Side-chain substitutions in a minibinder against phosphoglycerate mutase

The target is a phosphoglycerate mutase from Alphaproteobacteria: MSLIYLVRHAEPAATWGAHPNPGLSELGHQQAEAAAKRLADVGAKKLLTSPLARCQETAQPSAAALDFTPHIEPRVAEIPVPAHVTDHRDWLTKVMSGSWQDGHVDQGLRDWRDQIGQALLEINQDTLVFSHFVAINAAVGIATKSHSVTCFKPGHASVTILRNVGGTLTVESLGEEAPIRLT

The starting design is a minibinder of 71 residues: MTEEELYKYMLDTLKTSYEVDFSGFSEKGKRELVKEFIENLAEFPKDMSLIEFVIQSDSIVEKLVKKYKGQ

The two are predicted to dock like this:
Amino acid sequence: MSLIYLVRHAEPAATWGAHPNPGLSELGHQQAEAAAKRLADVGAKKLLTSPLARCQETAQPSAAALDFTPHIEPRVAEIPVPAHVTDHRDWLTKVMSGSWQDGHVDQGLRDWRDQIGQALLEINQDTLVFSHFVAINAAVGIATKSHSVTCFKPGHASVTILRNVGGTLTVESLGEEAPIRLT
Amino acid sequence: MTEEELYKYMLDTLKTSYEVDFSGFSEKGKRELVKEFIENLAEFPKDMSLIEFVIQSDSIVEKLVKKYKGQ
């Protein structure tokens, strides 16, 4: 039995259009420092991170505080956009509002989701995992047997706790959700 | 684009991309919902990433559906 601490990356730096891999904003760095304080005493033994800069930067204060060398886990990276998609915003809106069973969700994307589940099930020690909104939702969806792509709205640097119990993922607690803008 | 054309475009976007079921809504409720949705989108930061845009707009849609359902 292992606890899995899924941390959504902190606020990324501004990305006016096509910047493919931003790091963190100034607030994002503050959020990462705060997360490290919350995670200091959870008893984690390992640290995995998405290869993307925003996740690695979010992980760094925790890695330093715990004297961990982060391991890159590509399977917890950002949701990929299929090569044939021309309108990325429309496609992503449909995917995130819907179900893994929808027709615009191809097998490659379902395989991406299943690889997240496999990566987490391979964890055999209490582990910090720095990842992304959709990947964390995929993990929660697998654990709760939901077909929804979005199960909840984890905030930046929030911590969602899953448990690996003999090859089954369960949700211990959901991370703090992002605030909704008021009109 | 006319106000009516914008309304129809945004309503269709909400139905197809956000998968909103409007079957329990009056015409007035739909128009107020769409108007408030556009107002909220106009307040989004200009430098918002694609993923964050989708997260925030989906959250707004959920809120507005609850607010205007049955009106």
């Amino acid at each position: 039995m292992s606890l899995i601490y899924l941390v959504r990356h902190a606020e990324p730096a501004a990305t006016w259009g096509a910047h493919p891999n931003p790091g963190l904003s100034e607030l994002g760095h503050q959020q990462a420092e705060a997360a490290a304080k919350r995670l200091a005493d959870v008893g984690a033994k390992k640290l995995l991170t998405s290869p993307l800069a925003r996740c690695q930067e979010t992980a760094q204060p925790s890695a330093a505080a715990l004297d961990f060398t982060p391991h890159i886990e590509p399977r917890v990276a950002e949701i990929p956009v299929p090569a044939h998609v021309t309108d990325h915003r429309d496609w992503l809106t449909k995917v995130m509002s819907g179900s893994w069973q929808d027709g615009h969700v191809d097998q490659g994307l379902r395989d991406w989701r299943d690889q997240i589940g496999q990566a987490l099930l391979e964890i055999n020690q209490d582990t910090l995992v720095f990842s992304h909104f959709v990947a964390i939702n995929a993990a929660v969806g697998i654990a709760t047997k939901s077909h929804s792509v979005t199960c909840f709205k984890p905030g930046h640097a929030s911590v969602t706790i899953l448990r690996n119990v003999g090859g089954t993922l369960t949700v211990e607690s959901l991370g703090e959700e992002a605030p909704i803008r008021l009109t | 684009m006319t106000e009516e054309e914008l309304y129809k475009y945004m309503l269709d976007t909400l139905k197809t991309s956000y998968e909103v079921d409007f079957s329990g809504f009056s015409e007035k409720g739909k128009r107020e919902l769409v108007k408030e949705f556009i107002e909220n989108l106009a307040e989004f930061p200009k430098d918002m990433s694609l993923i964050e845009f989708v997260i925030q707009s989906d959250s707004i849609v959920e809120k507005l559906v609850k607010k205007y359902k049955g009106q």

The site combines a target helix carrying His88, Arg89, Leu92, Thr93, Met96 and Ser97 with nearby Phe133, the strand residue Arg8, and loops that supply Ala14, Lys153 and Ile180. The binder meets this surface mainly through helix 3, while its helix 1 touches target Asp90, Thr93 and Lys94. All structures and binding outcomes here are predictions, with no affinity measurements behind them.

Every substitution is in the binder. Each variant is made from the baseline, meaning the best design so far, and is compared with it.

1. With Ser17Tyr, computed binding goes down. Ser17, in binder helix 1, hydrogen bonds to target Asp90 and rests against Thr93 and Lys94. The variant cannot be placed reliably, so its contacts are unknown, but a bulky ring probably fits poorly where a small hydroxyl makes a close bond. The starting design remains the baseline.

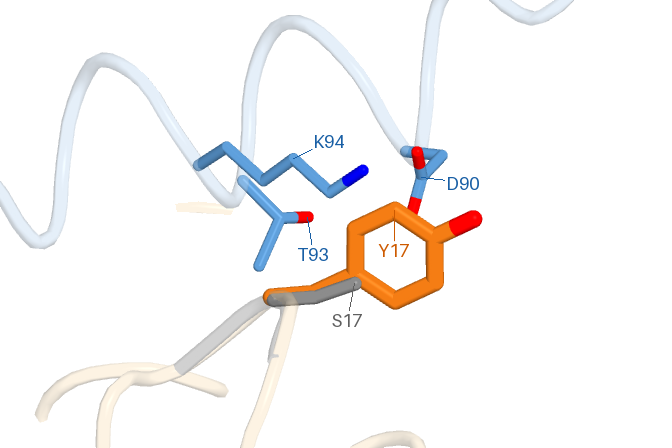
Ser17Tyr is overlaid on the earlier design's pose, with the old side chain in gray, the new one in orange, and target Asp90, Thr93 and Lys94 in blue. Only one of the repeated predictions is pictured each time, with dashes for its possible hydrogen bonds; the text follows the consensus of the predictions, so the two can differ.

2. Leu50Glu + Ile51Glu + Phe53Trp is predicted to diminish binding greatly. In binder helix 3, Leu50 lies against target His88, Arg89 and Leu92, Ile51 against target Glu78 and Leu92, and Phe53 against target Arg89. The variant has no dependable modelled position. Partly burying new carboxylates, one beside the target's acidic Glu78, is a plausible cause, although the three substitutions cannot be judged separately here.

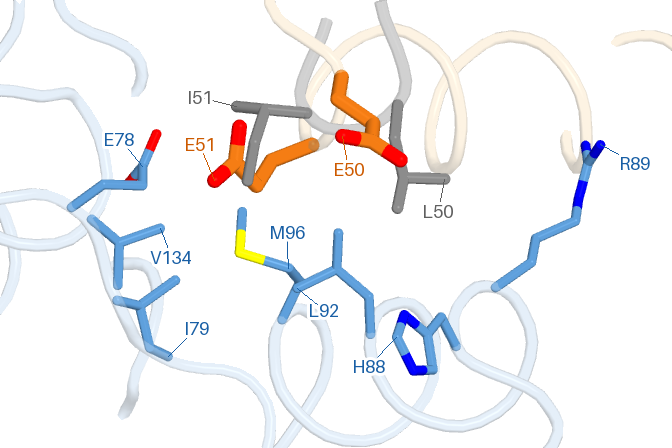
Ile51Glu and Leu50Glu are shown with target residues including Glu78, His88, Arg89 and Leu92.

3. Asp58Met makes predicted affinity rise sharply. Asp58, in binder helix 3, has a hydrogen bond to target Ser97 and a salt bridge to Lys153. Methionine gives up both and packs against target Met96 and Thr150. Binder Ile51 also shifts from target Glu78 to Met96, while binder Ser59 loses its hydrogen bond to target Lys153. The likely lesson is that this spot prefers nonpolar packing: a carboxylate must shed water to enter an interface, and its polar bonds may not repay that cost. Asp58Met joins the baseline.

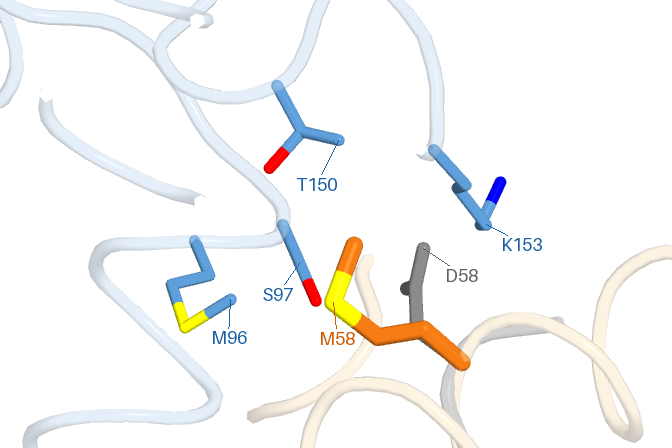
Asp58Met is shown among target Met96, Ser97, Thr150 and Lys153.

4. Asn40Asp + Asp47Leu + Ser59Met leaves computed binding about the same. Asp40, in binder helix 2, settles against target Leu182, and Leu47, in a binder loop, meets target Ala14 and Trp16; both earlier residues only graze the target. In helix 3, methionine touches the same target Lys153 and Ile180 as the serine it replaces. The added contacts bring no net gain, and the substitutions are not kept.

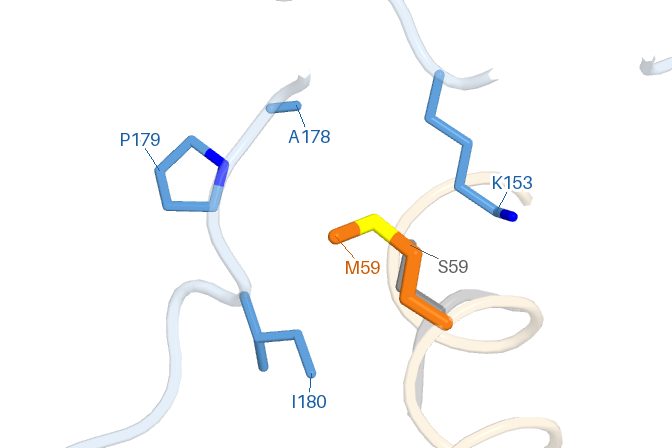
Ser59Met appears beside target Lys153, Ala178, Pro179 and Ile180.

5. With Glu62Leu, predicted affinity falls. Glu62, in binder helix 3, forms a salt bridge with target Lys153, whereas leucine finds no lasting partner. With binder Asp58 already gone, this probably deprives the lysine of its remaining countercharge. A hydrophobic replacement has little to offer without a surface to cover, and the glutamate stays.

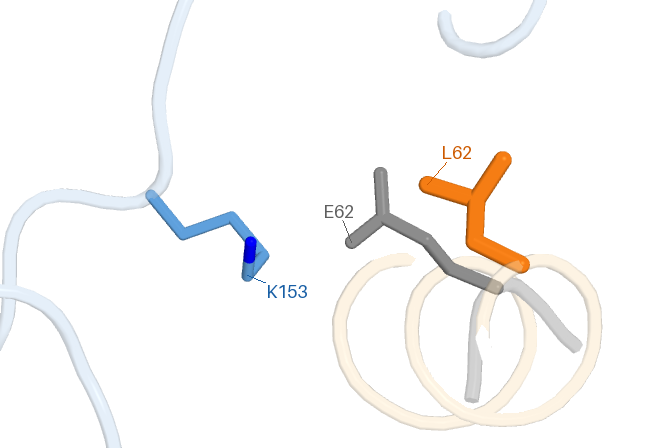
Glu62Leu is shown with target Lys153.

6. Leu50Met has little effect on predicted affinity. Methionine covers the same target residues as leucine, namely His88, Arg89 and Leu92. The two side chains are similar in size and hydrophobicity and appear interchangeable here. The baseline keeps leucine.

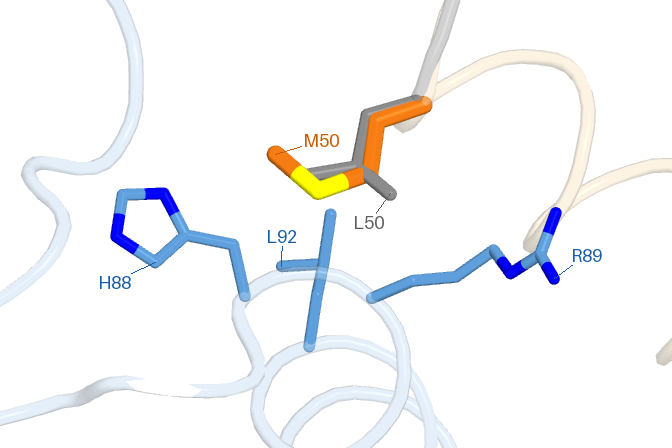
Leu50Met is drawn with target His88, Arg89 and Leu92.

7. Lys63Val is predicted to boost binding. Lys63, in binder helix 3, leans on target Leu182, while valine only brushes target Ile180 and Leu182. Elsewhere, binder Asn40 gains a hydrogen bond to target Thr183. Valine's own contacts do not explain the gain, but removing a long, charged side chain may let the target's partly nonpolar tail settle more comfortably. Lys63Val is carried forward with Asp58Met.

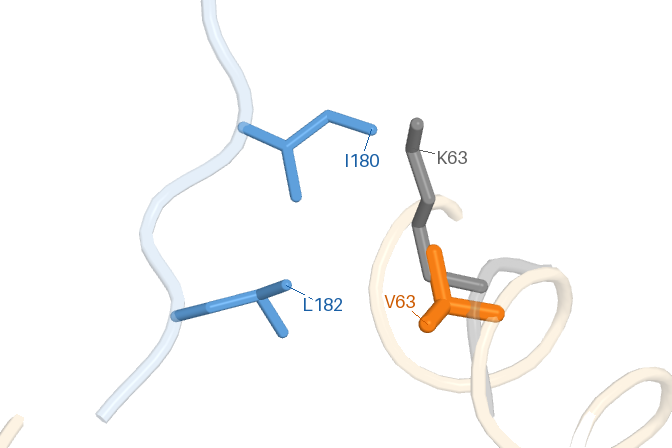
Lys63Val is shown near target Ile180 and Leu182.

8. For Ser17Glu + Asn40Tyr + Met58Glu, computed binding goes down steeply. Binder Glu17 replaces a hydrogen bond to target Asp90 with a close approach of like charges. Binder Tyr40 touches target Leu182 but gives up the hydrogen bonding to Thr183. Binder Glu58 still reaches target Met96 and bonds to Ser97, yet loses Thr150. Restoring an acid at position 58 is suspect in light of variant 3, though any of the three could contribute.

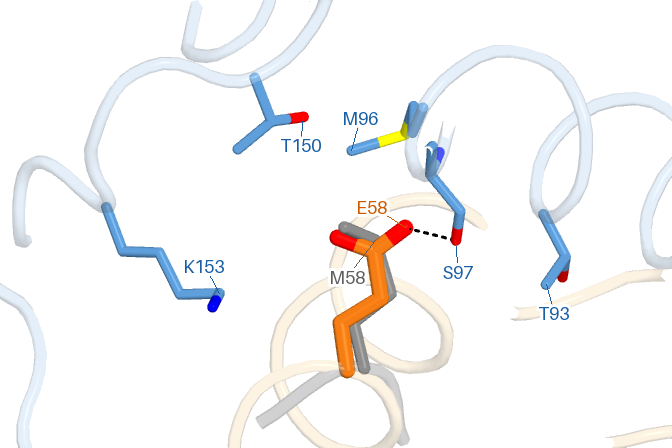
Met58Glu appears among target Thr93, Met96, Ser97, Thr150 and Lys153.

9. Val54Leu is predicted to diminish binding. Val54, in binder helix 3, sits against target Leu92, Thr93 and Met96, and leucine touches the same set. Its neighbors adjust: binder Ile51 loses target Met96, and binder Ile55 gains target Lys153. These contacts give no clear cause, but the longer side chain may crowd a place where the two helices already fit closely. Valine is retained.

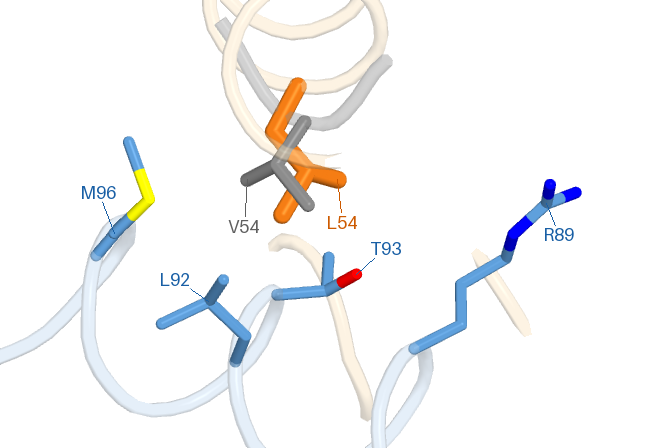
Val54Leu is shown with target Arg89, Leu92, Thr93 and Met96.

10. With Glu52Asp, predicted affinity holds roughly steady. The shorter acid in binder helix 3 preserves the salt bridge to target Arg8 and adds a hydrogen bond to His156. Binder Phe44 and Ile51 lose touch with target Arg181 and Met96, respectively, which may offset the new bond. The baseline does not change.

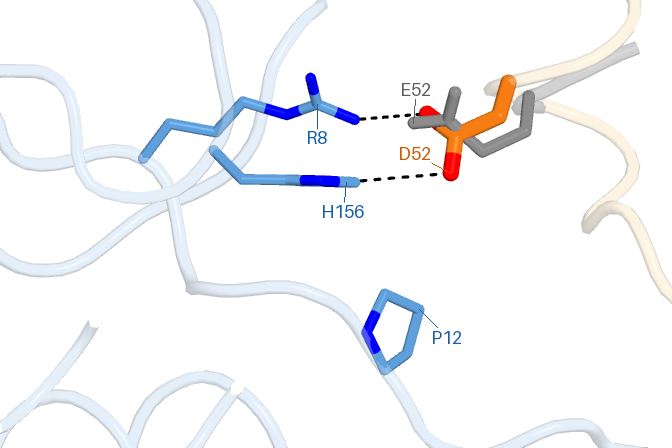
Glu52Asp is drawn beside target Arg8, Pro12 and His156.

11. Glu19Gln + Phe44Met + Asp47Pro makes little difference to computed binding. All three lie in binder loops. Glutamine removes a negative charge near target Asp102 and hydrogen bonds to the backbone of target Lys94. Proline extends the contact with target Ala14 to Thr15 and Trp16, but methionine loses the phenylalanine's contact with target Arg181. Gains and losses may cancel, or each may be small; none is kept.

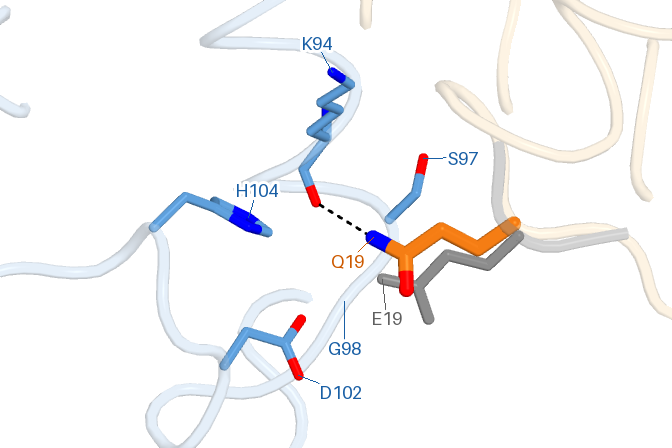
Glu19Gln is shown with target Lys94, Ser97, Gly98, Asp102 and His104.

12. Asp47Thr leaves predicted affinity essentially unchanged. Threonine keeps the aspartate's contact with target Ala14 and adds Trp16. Extra contact from this binder loop seems to be worth little, and aspartate stays in the baseline.

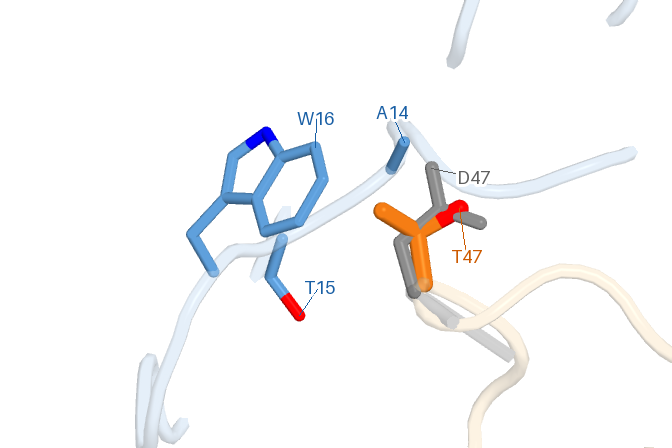
Asp47Thr appears next to target Ala14, Thr15 and Trp16.

13. With Asn40Phe + Pro45Asp + Val54Phe, predicted affinity falls sharply. Binder position 40 loses its hydrogen bonding to target Thr183, and loop position 45 loses target Arg181; neither new residue finds a stable contact. Binder Phe54 keeps target Thr93 and Met96 and reaches Ser97 and Thr150, but both it and binder Leu50 lose target Leu92. The ring may displace helix 3, consistent with the crowding suggested for Val54Leu, though its share of the loss is not isolated.

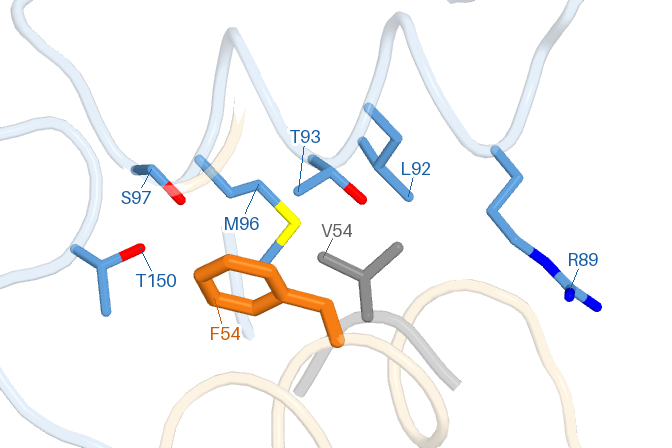
Val54Phe is shown among target residues including Leu92, Thr93, Met96, Ser97 and Thr150.

14. After Leu50Ser, computed binding stays about level. Serine retains target Arg89 but loses His88 and Leu92, while binder Met48 gains a backbone hydrogen bond to target Arg89. Either that bond compensates or the leucine contributes less than its contacts suggest. Position 50 apparently does not require a large hydrophobic side chain, but the substitution is not adopted.

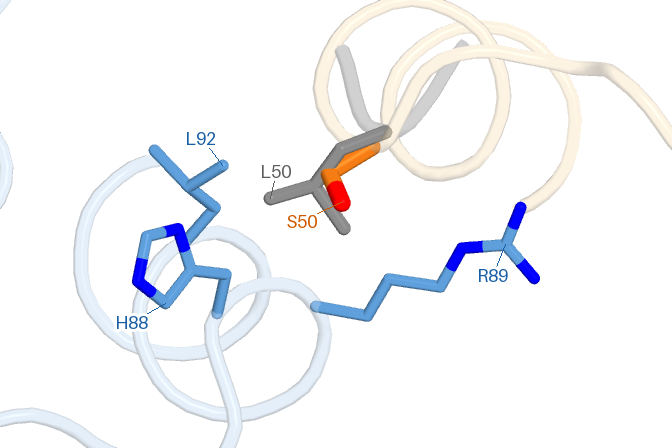
Leu50Ser is drawn with target His88, Arg89 and Leu92.

15. With Glu19Lys + Glu52Asp + Phe53Trp, computed binding goes up. Binder Lys19 removes the like-charge pairing with target Asp102, hydrogen bonds to the backbone of target Lys94 and lies against Ser97. Binder Asp52 keeps the salt bridge to target Arg8 and bonds to His156, and binder Trp53 rests on target Arg89 as phenylalanine does. Since Glu52Asp alone is neutral, the gain plausibly involves the charge reversal, the broader ring or the combination. The backbone bond at position 19 also appears in the neutral variant 11, so it may not suffice. All three substitutions enter the baseline.

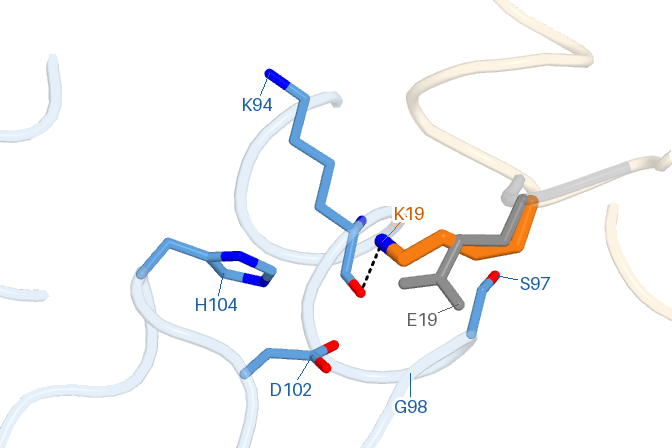
Glu19Lys is shown with target Lys94, Ser97, Gly98, Asp102 and His104.

16. Tyr18Ser + Pro45Ile + Met58Ser is predicted to diminish binding severely. Tyr18, in binder helix 1, packs against target Thr93, which serine hardly reaches. Binder position 45 has little contact before or after. Binder Ser58 hydrogen bonds to target Lys153 but abandons Met96 and Thr150. Lost packing at positions 18 and 58 is the likeliest explanation, although their separate effects are unknown, and the baseline stands.

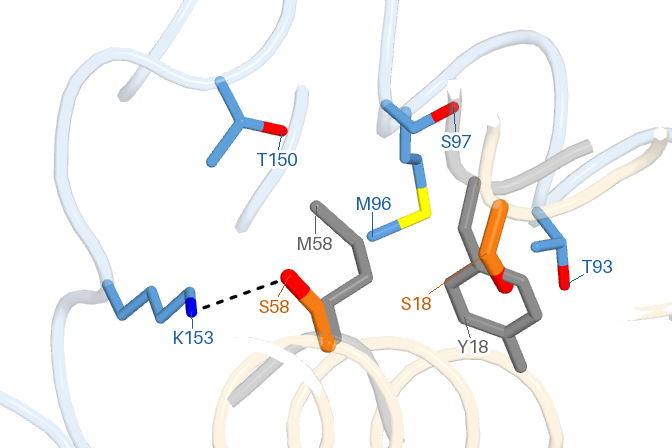
Met58Ser and Tyr18Ser appear with target Thr93, Met96, Ser97, Thr150 and Lys153.

17. Asp47Met produces no appreciable change in predicted affinity. Methionine touches target Thr15 as well as Ala14, which aspartate already contacts. As in the variants with leucine, proline or threonine here, broader contact with this target loop brings no evident benefit, and the substitution is not kept.

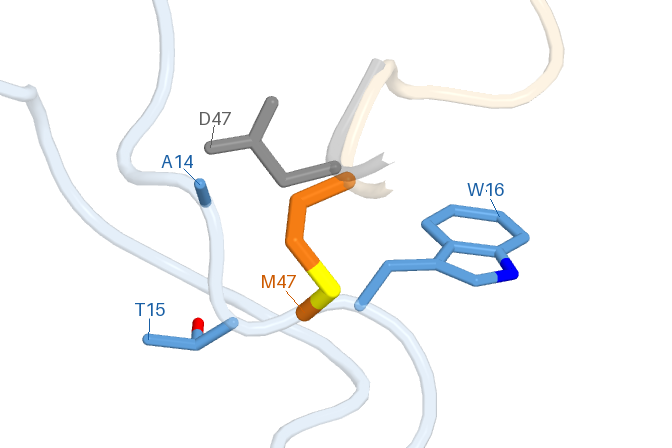
Asp47Met is shown beside target Ala14, Thr15 and Trp16.

The best design overall is variant 15, whose predicted binding is far stronger than that of the start. It carries Glu19Lys + Glu52Asp + Phe53Trp + Asp58Met + Lys63Val, and its sequence is: MTEEELYKYMLDTLKTSYKVDFSGFSEKGKRELVKEFIENLAEFPKDMSLIDWVIQSMSIVEVLVKKYKGQ

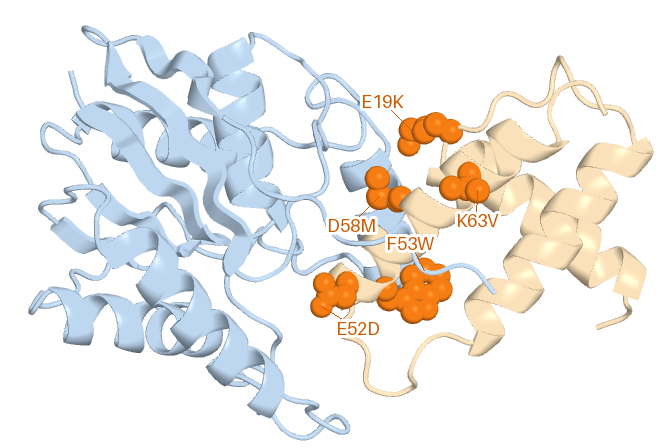
The whole final complex is shown with the target in pale blue, the binder in pale orange, and the side chains that differ from the start as orange spheres.

Against this target, the predictions favor a binder whose helix 3 presents a closely fitted nonpolar face. The clearest preference is for methionine at binder position 58, against target Met96 and Thr150. Position 54 favors a compact valine against target Leu92, Thr93 and Met96. Binder Ile51, Ile55 and Tyr18 extend the packing to target Leu92, Phe133 and Thr93, respectively, and an aromatic ring at position 53 covers target Arg89, though none of these is tested alone.

Around that face, the predictions favor matched polar groups: a small serine at binder position 17 for target Asp90, either acid at 52 for target Arg8, and glutamate at 62 for target Lys153. The best design also has lysine at 19, replacing an acid near target Asp102, and asparagine at 40, bonded to target Thr183. Valine is preferred to lysine at 63, beside target Ile180 and Leu182. Binder positions 47 and 50 tolerate several side chains without gain. The changes to avoid are acidic or small polar residues at 58, extra bulk at 17 or 54, loss of the salt bridge at 62 and, less certainly, new acids beside target Glu78 or Asp90.